The starting design is a nanobody (VHH) directed at a TfoX N-terminal domain-containing protein from the Terrabacteria group. All structures and binding outcomes here are computational predictions, not measurements.

Target sequence: MNGDGSALADRVRALLTAHSTREVPMFGGLSFMVDEKMVVSVRPGAELLAHVDPERSPHLVTLPGARPAEMGAGRAMGPGWISVSADVIEDDERLAFWVGEAVEYVGNR

Starting nanobody: AVQLQASGGGFVQPGGSLRLSCAASGFKLRYLSVGWFRQAPGKEREFVSYIYNFDNSPYYEDSVKGRFTISRDNSKNTVYLQMNSLRAEDTATYYCAATLYRSGYDNPERYAYWGQGTQVTVSS

Here is the predicted structure of the unmutated complex.
């Protein structure tokens, strides 16, 4: 895990301190599990992968820095999987928003 | 460690006003949504009000709507509950709590961080 990913992982960890979490190498990065479901993954280059409500995906993918998530070269992960660019989530409020969307989805399943 | 502190309670006559404060240390409240709950002796904790952190949309339990106003001052890392036209049934210990959740904000189980309560007593 490169240094950029380590700093982002620390920030995600801080947002989840009140939750019981487990950290697992998964989805090409370090994944944070809440109630044994993946909420976010910190990928190389400090990109965030978020697992959000598929019904909210059409709106969420229009937000700054958001795009449908991929595995490998162009392999789509499907509805509810969103990548968020490193430059957008340098803003703590934007990071908290995306983590919150993922936690919301876990809490509703 | 994240800590919340509710304050501003007291004794007030019916029709009076109080302003409660929920101040955080160890974390910035602008990253979390805040709810107010209250509990009278022998009763379950009840939802009072909630403010969504990203757009400051306020929500209220029906019996306090029009009398209570929730607001946020990020420069002071504090959320306020202005309580006007107080009634005897508003007597309770008031708690503030913080959550990442956008929905289910009236369910105490959605809240990860809780403050110590502050007593509000409304009596003649």
């Amino acid at each position: 895990m490169n240094g950029d990913g380590s700093a982002l992982a620390d920030r995600v960890r801080a947002l989840l301190t009140a939750h019981s979490t487990r950290e697992v190498p998964m989805f090409g990065g370090l994944s944070f599990m809440v109630d044994e479901k993946m909420v976010v993954s910190v990928r190389p280059g400090a990109e965030l992968l978020a697992h959000v409500d598929p019904e909210r995906s059409p709106h969420l993918v229009t937000l700054p820095g958001a795009r449908p998530a991929e595995m490998g070269a162009g392999r789509a992960m499907g509805p509810g999987w969103i990548s968020v660019s490193a430059d957008v989530i340098e803003d703590d409020e934007r990071l908290a928003f995306w983590v919150g969307e993922a936690v919301e989805y876990v809490g509703n399943r | 460690a994240v800590q919340l502190q509710a304050s501003g309670g007291g004794f007030v006559q019916p029709g009076g006003s109080l302003r409660l404060s929920c101040a955080a240390s160890g974390f910035k409240l602008r990253y979390l949504s805040v709810g107010w709950f209250r509990q009278a002796p022998g009763k379950e904790r009840e939802f009072v009000s909630y403010i969504y952190n990203f757009d400051n949309s306020p929500y209220y339990e029906d019996s306090v709507k029009g009398r209570f106003t929730i607001s946020r001052d990020n420069s002071k890392n504090t959320v306020y509950l202005q309580m006007n036209s107080l009634r005897a049934e508003d007597t309770a210990t008031y708690y503030c709590a913080a959550t990442l959740y956008r929905s289910g904000y009236d369910n105490p189980e959605r809240y990860a961080y809780w403050g110590q309560g502050t007593q509000v007593t409304v009596s003649s």

Residues are numbered sequentially along each chain, not by an antibody scheme. The nanobody sits mainly along the target's acidic C-terminal helix. At one end, R30 and Y31 of CDR1 and F54 of CDR2 cover target D92, E93, A96 and F97. Further along, CDR3 residues Y101, R102, S103 and R110 meet the target from E101 to N108, while Y113 of the same loop reaches target T17 and A18. Each candidate is made from, and compared with, the baseline, meaning the best design up to that point.

## Candidate 1: Y31A

Binder Y31 hydrogen-bonds to target D92 and rests against D92, E93 and A96. Cutting it back to alanine leaves the score about level, so the baseline stands. A31 only grazes target D92 and A96, while binder F54 and Y101 lose contact with target A96 and G107, respectively. The tyrosine apparently brings little net benefit despite its contacts.

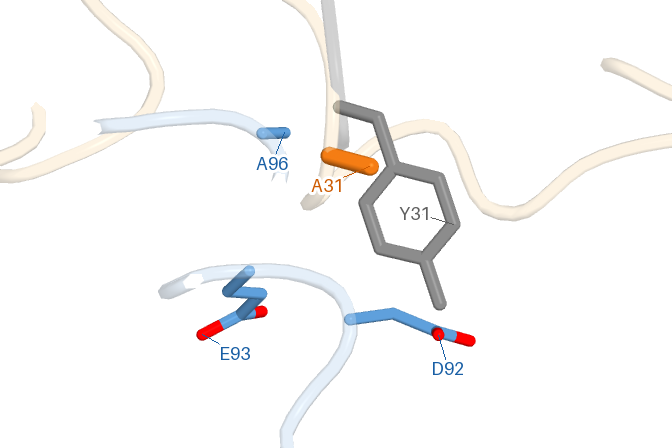
Y31A beside target D92, E93 and A96, with the old side chain gray, the new one orange and target residues blue. In every panel, a dashed line is a polar contact in that particular model; the text counts only contacts that most of the models share.

## Candidate 2: R110K

In CDR3, R110 hydrogen-bonds to target N108 and the backbone of G107. With lysine in its place, the candidate is inferior by the score. No reliable pose emerges, so the new contacts are unknown. Since lysine keeps the positive charge, arginine's flat guanidinium group, with its several hydrogen-bond donors, may be what matters.

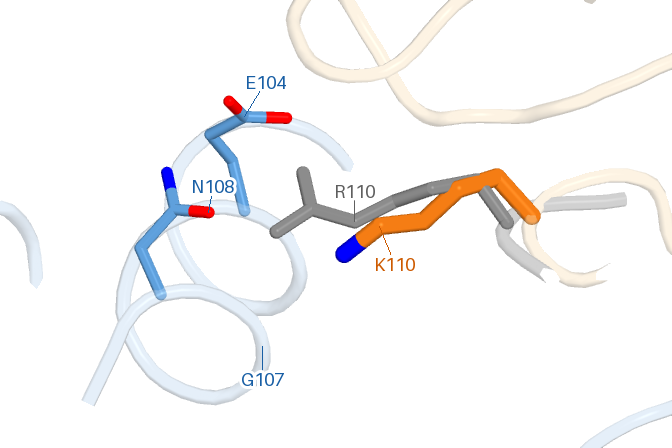
R110K near target E104, G107 and N108.

## Candidate 3: Y31L

Leucine replaces the CDR1 tyrosine that lies against target D92, E93 and A96. By the score this candidate is far superior, and it becomes the baseline. L31 touches the same three residues without the hydrogen bond to D92. A medium-sized nonpolar side chain probably fits here more easily than the aromatic ring, while supplying packing that alanine cannot.

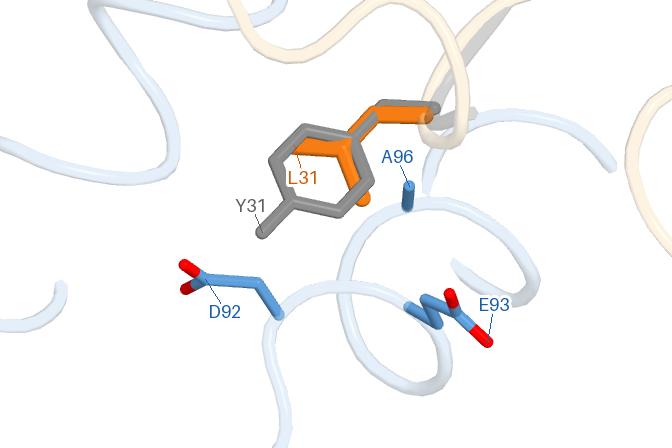
Y31L with target D92, E93 and A96.

## Candidate 4: R102D

R102 in CDR3 forms a salt bridge with target E101 and a backbone hydrogen bond to E104, and it leans on both E104 and the like-charged R56. Substituting aspartate gives a candidate far inferior by the score. The complex cannot be placed with confidence, but a short acidic side chain would be expected to forfeit the salt bridge and repel both target glutamates.

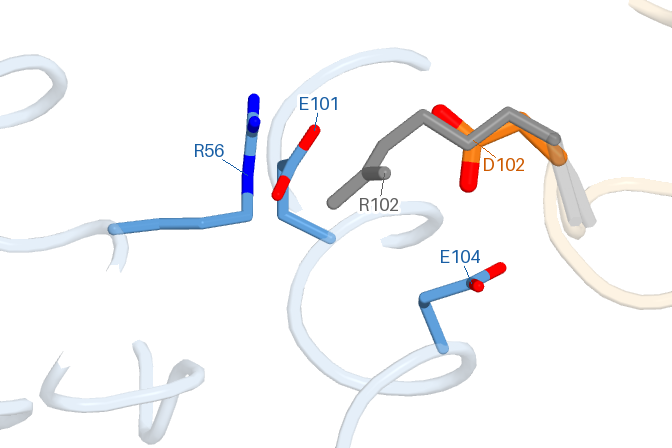
R102D, laid onto the earlier design's pose, with target R56, E101 and E104.

## Candidate 5: R110G

Glycine removes the side chain of binder R110, the hydrogen-bond partner of target G107 and N108. The result is far inferior by the score, and its pose is uncertain. Losing those bonds is a plausible cause, and glycine may also loosen CDR3.

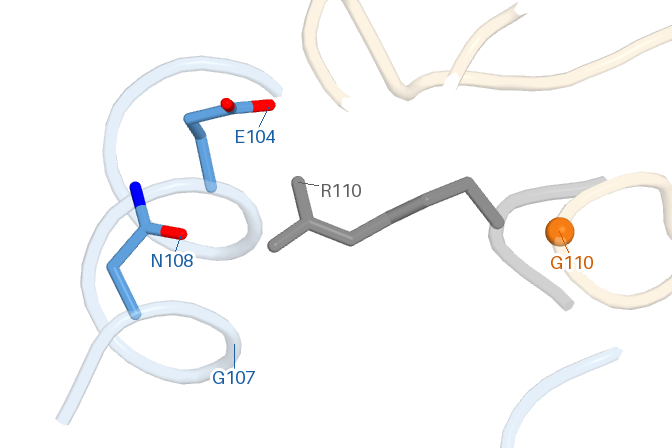
R110G alongside target E104, G107 and N108.

## Candidate 6: R110W

The same binder arginine, facing target G107 and N108, becomes tryptophan. This candidate scores as far inferior to the baseline and yields no dependable pose. With lysine and glycine also falling short, the site seems to favor arginine's combination of reach, charge and hydrogen bonding over bulk or charge alone.

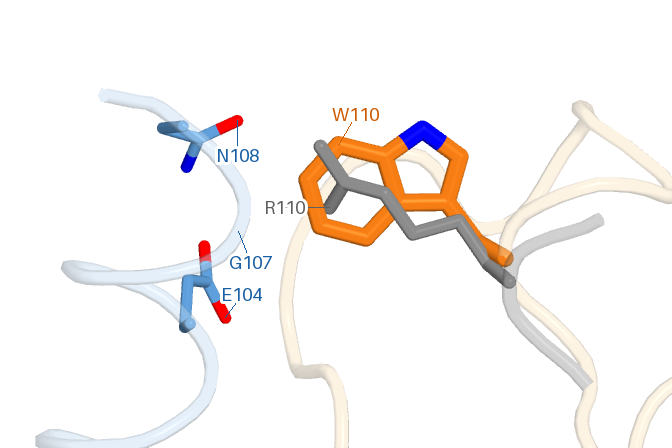
R110W next to target E104, G107 and N108.

## Candidate 7: L31N

Binder L31, nestled against target D92, E93 and A96, is exchanged for asparagine, which is similar in size but polar. The substitution is inferior by the score, and leucine stays. N31 retains only the contact with target A96. This suggests that nonpolar packing counts here, even though two of the neighboring target residues are acidic.

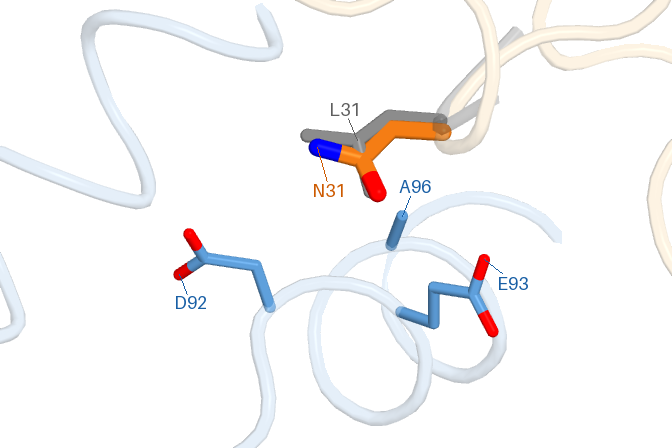
L31N beside target D92, E93 and A96.

## Candidate 8: N53F

N53 in CDR2 has no consistent contact with the target. Phenylalanine here is superior by the score and joins Y31L in the baseline. The ring settles on target A96, while binder F54 leaves A96 and picks up target R94. Binder R30 gains a salt bridge with target D92 and loses its packing against E93. Covering the small, nonpolar alanine likely helps, though the surrounding shifts may contribute.

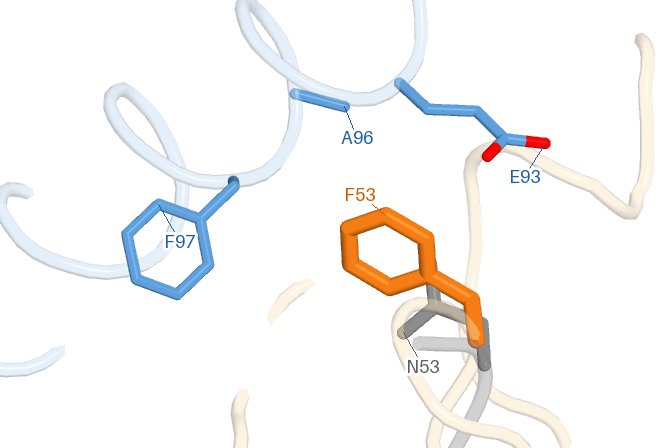
N53F with target E93, A96 and F97.

## Candidate 9: F53R

Arginine takes the place of binder F53, which covers target A96. By the score the candidate is inferior, so phenylalanine is kept. R53 hydrogen-bonds to the backbone of target A96, and binder K28 gains a salt bridge with target D92. However, three binder-to-target links disappear: F54 to R94, Y113 to the A18 backbone, and a salt bridge the baseline makes from R110 to E104. The new polar contacts seem not to repay these losses and the missing ring.

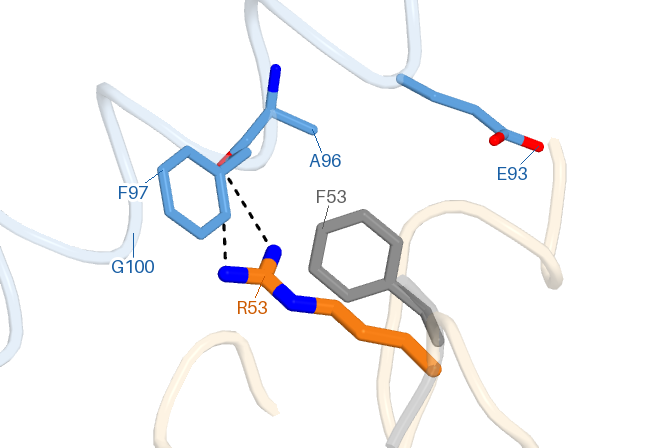
F53R among target E93, A96, F97 and G100.

## Candidate 10: R102H

Binder R102, paired with target E101 and lying against R56 and E104, changes to histidine. This proves inferior by the score. H102 keeps only the backbone hydrogen bond to target E104, and binder R110 loses its salt bridge to that glutamate. Histidine is shorter and mostly uncharged, so it probably cannot stand in for arginine at target E101.

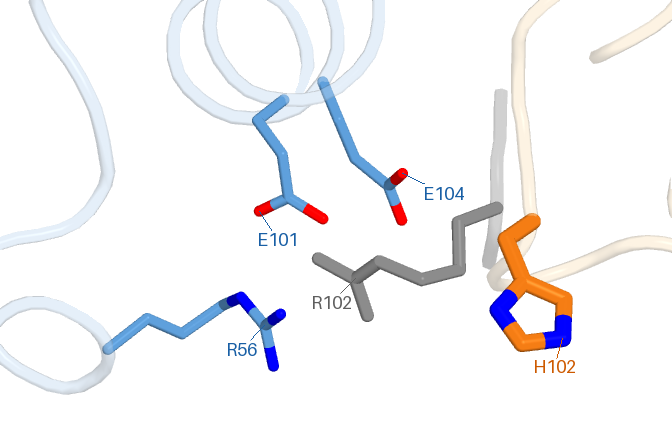
R102H near target R56, E101 and E104.

## Candidate 11: F54Y

In the current baseline, F54 of CDR2 rests on target E93, R94 and F97. Tyrosine adds a hydroxyl to its ring, and the score is essentially unchanged, leaving the baseline as it is. Y54 touches the same residues, so the hydroxyl appears to be tolerated without adding anything useful.

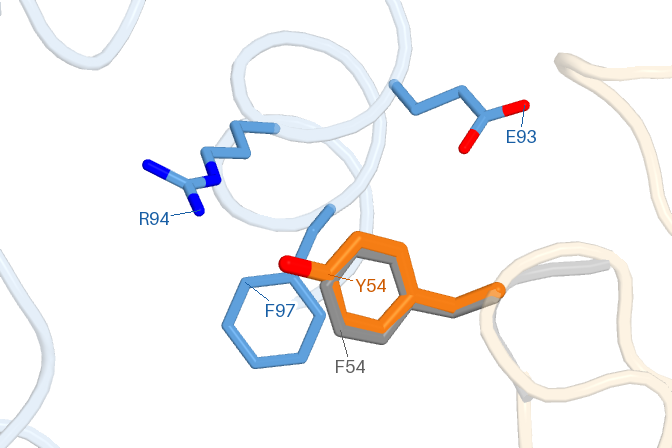
F54Y against target E93, R94 and F97.

## Candidate 12: S103K

S103 in CDR3 hydrogen-bonds to target E104 through both its backbone and its side chain. Lysine puts a positive charge beside that glutamate, and the candidate is inferior by the score. K103 keeps the backbone bond and lies against E104 but forms no salt bridge. Binder R102 loses its packing with target R56 and E104, and binder R110 its salt bridge to E104. The longer side chain may be crowding its neighbors.

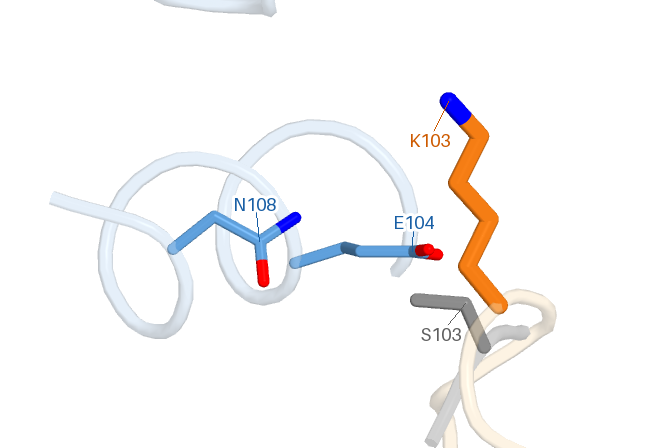
S103K with target E104 and N108.

## Candidate 13: S103H

Histidine replaces the same binder serine, which holds target E104 by two hydrogen bonds. The score marks this candidate as far inferior. H103 makes both bonds and adds packing against E104, yet binder R102 loses its salt bridge with target E101 and its packing with R56 and E104. The cost probably comes from the ring displacing this neighboring arginine.

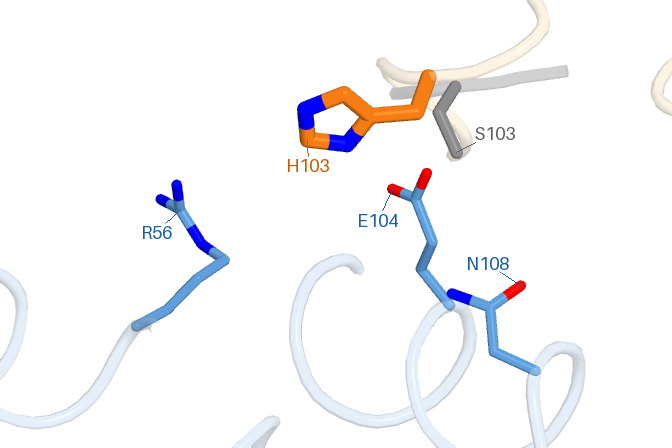
S103H beside target R56, E104 and N108.

## Candidate 14: L32F

L32 in CDR1, which makes no lasting contact with the target, is enlarged to phenylalanine. The candidate is superior by the score, and the substitution is carried forward with Y31L/N53F. F32 reaches target L15, on a helix near the N-terminus. Binder K28 also gains a salt bridge with target D92, and binder F53 gains contact with target F97. The larger ring likely extends the nonpolar interface across a gap that leucine leaves open.

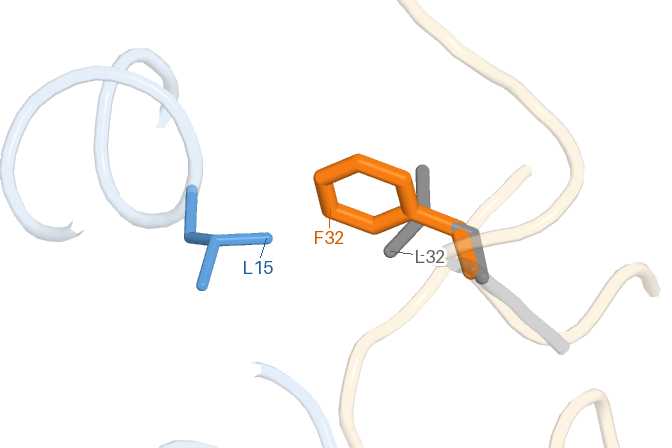
L32F next to target L15.

## Candidate 15: Y101R

Y101 in CDR3 lies across target V103, E104 and G107. An arginine at this position is inferior by the score. R101 preserves those contacts and adds a salt bridge with target E104 and a hydrogen bond to N108, while binder L100 reaches target L15. However, binder R110 loses its hydrogen bonds to target G107 and N108, and binder R102 its packing with E104. The new arginine seems to compete for partners that its neighbors already use.

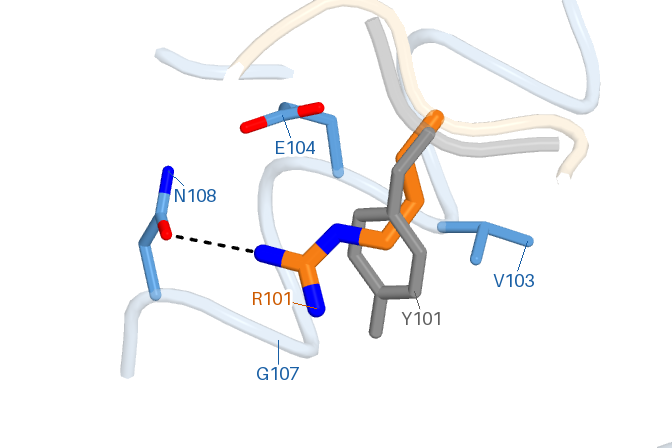
Y101R with target V103, E104, G107 and N108.

## Candidate 16: F54L

Binder F54, now touching target R94 and F97, becomes leucine. Candidate and baseline are comparable by the score, and phenylalanine remains. L54 contacts only target F97, and binder R110 loses its bond to the target G107 backbone. The contacts do not explain why these losses cost so little, although all three side chains tried at position 54 reach F97.

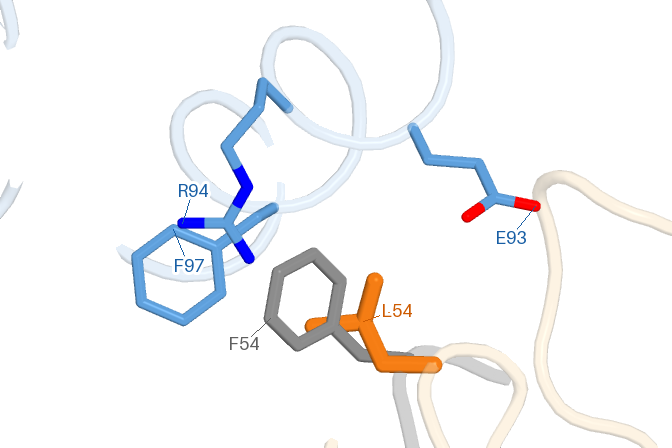
F54L near target E93, R94 and F97.

## Candidate 17: S103D

Aspartate is substituted for binder S103, whose side chain hydrogen-bonds to target E104. The outcome is inferior by the score, and serine is retained. D103 touches E104 and bonds to it through the backbone, but brings two negative charges close together. Binder R102 also loses its packing with that glutamate. Repulsion probably adds to the disturbance of R102 seen with every larger residue tried here.

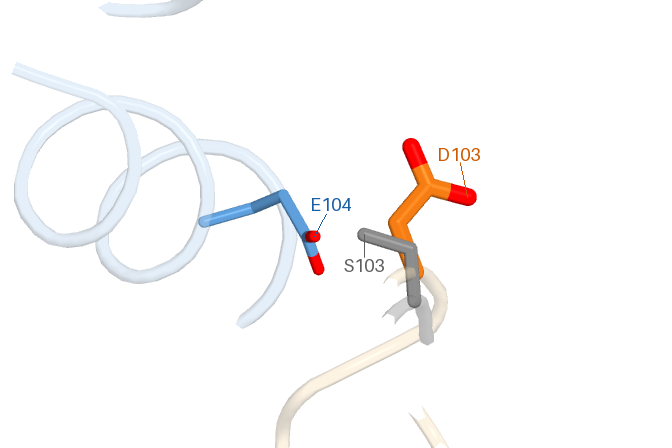
S103D beside target E104.

## The best design and what the target favors

The best design overall is Y31L/L32F/N53F. It is far superior to the start by the score, and its interface is predicted with confidence.

Final nanobody: AVQLQASGGGFVQPGGSLRLSCAASGFKLRLFSVGWFRQAPGKEREFVSYIYFFDNSPYYEDSVKGRFTISRDNSKNTVYLQMNSLRAEDTATYYCAATLYRSGYDNPERYAYWGQGTQVTVSS

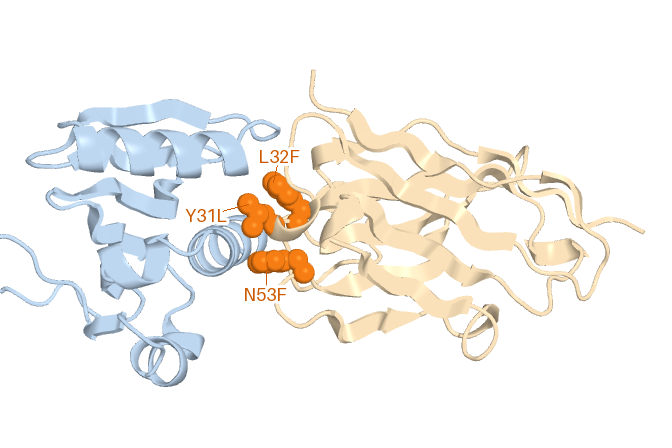
The whole final complex, with the target pale blue, the binder pale orange and the Y31L/L32F/N53F side chains as orange spheres.

The predictions favor nonpolar side chains in CDR1 and CDR2 over the target patch formed by L15, A96 and F97. Leucine is the preferred residue among those tried at binder position 31, where it finally touches target L15, D92, E93 and A96. Phenylalanine suits binder position 32, against target L15, and position 53, against target A96 and F97. Binder position 54 is more permissive, accepting phenylalanine, tyrosine or leucine. Around this patch, binder K28 and R30 form salt bridges to target D92, R30 also pairs with E93, and binder Y113 holds target A18, though no substitution tests these three.

In CDR3, predicted binding rests on a closely fitted polar network. It favors arginine at binder position 102, for target E101 and E104, and at position 110, for target E104, G107 and N108. Beside them, a small serine at 103 and a tyrosine at 101 engage the target while appearing to leave both arginines room.

The predictions argue against replacing either arginine, enlarging binder S103, placing acidic residues beside target E101 and E104, or trading the nonpolar residues at binder positions 31 and 53 for polar ones. Extra positive charge is no shortcut on this acidic helix: at binder positions 53, 101 and 103, it comes at the expense of contacts that other residues already make.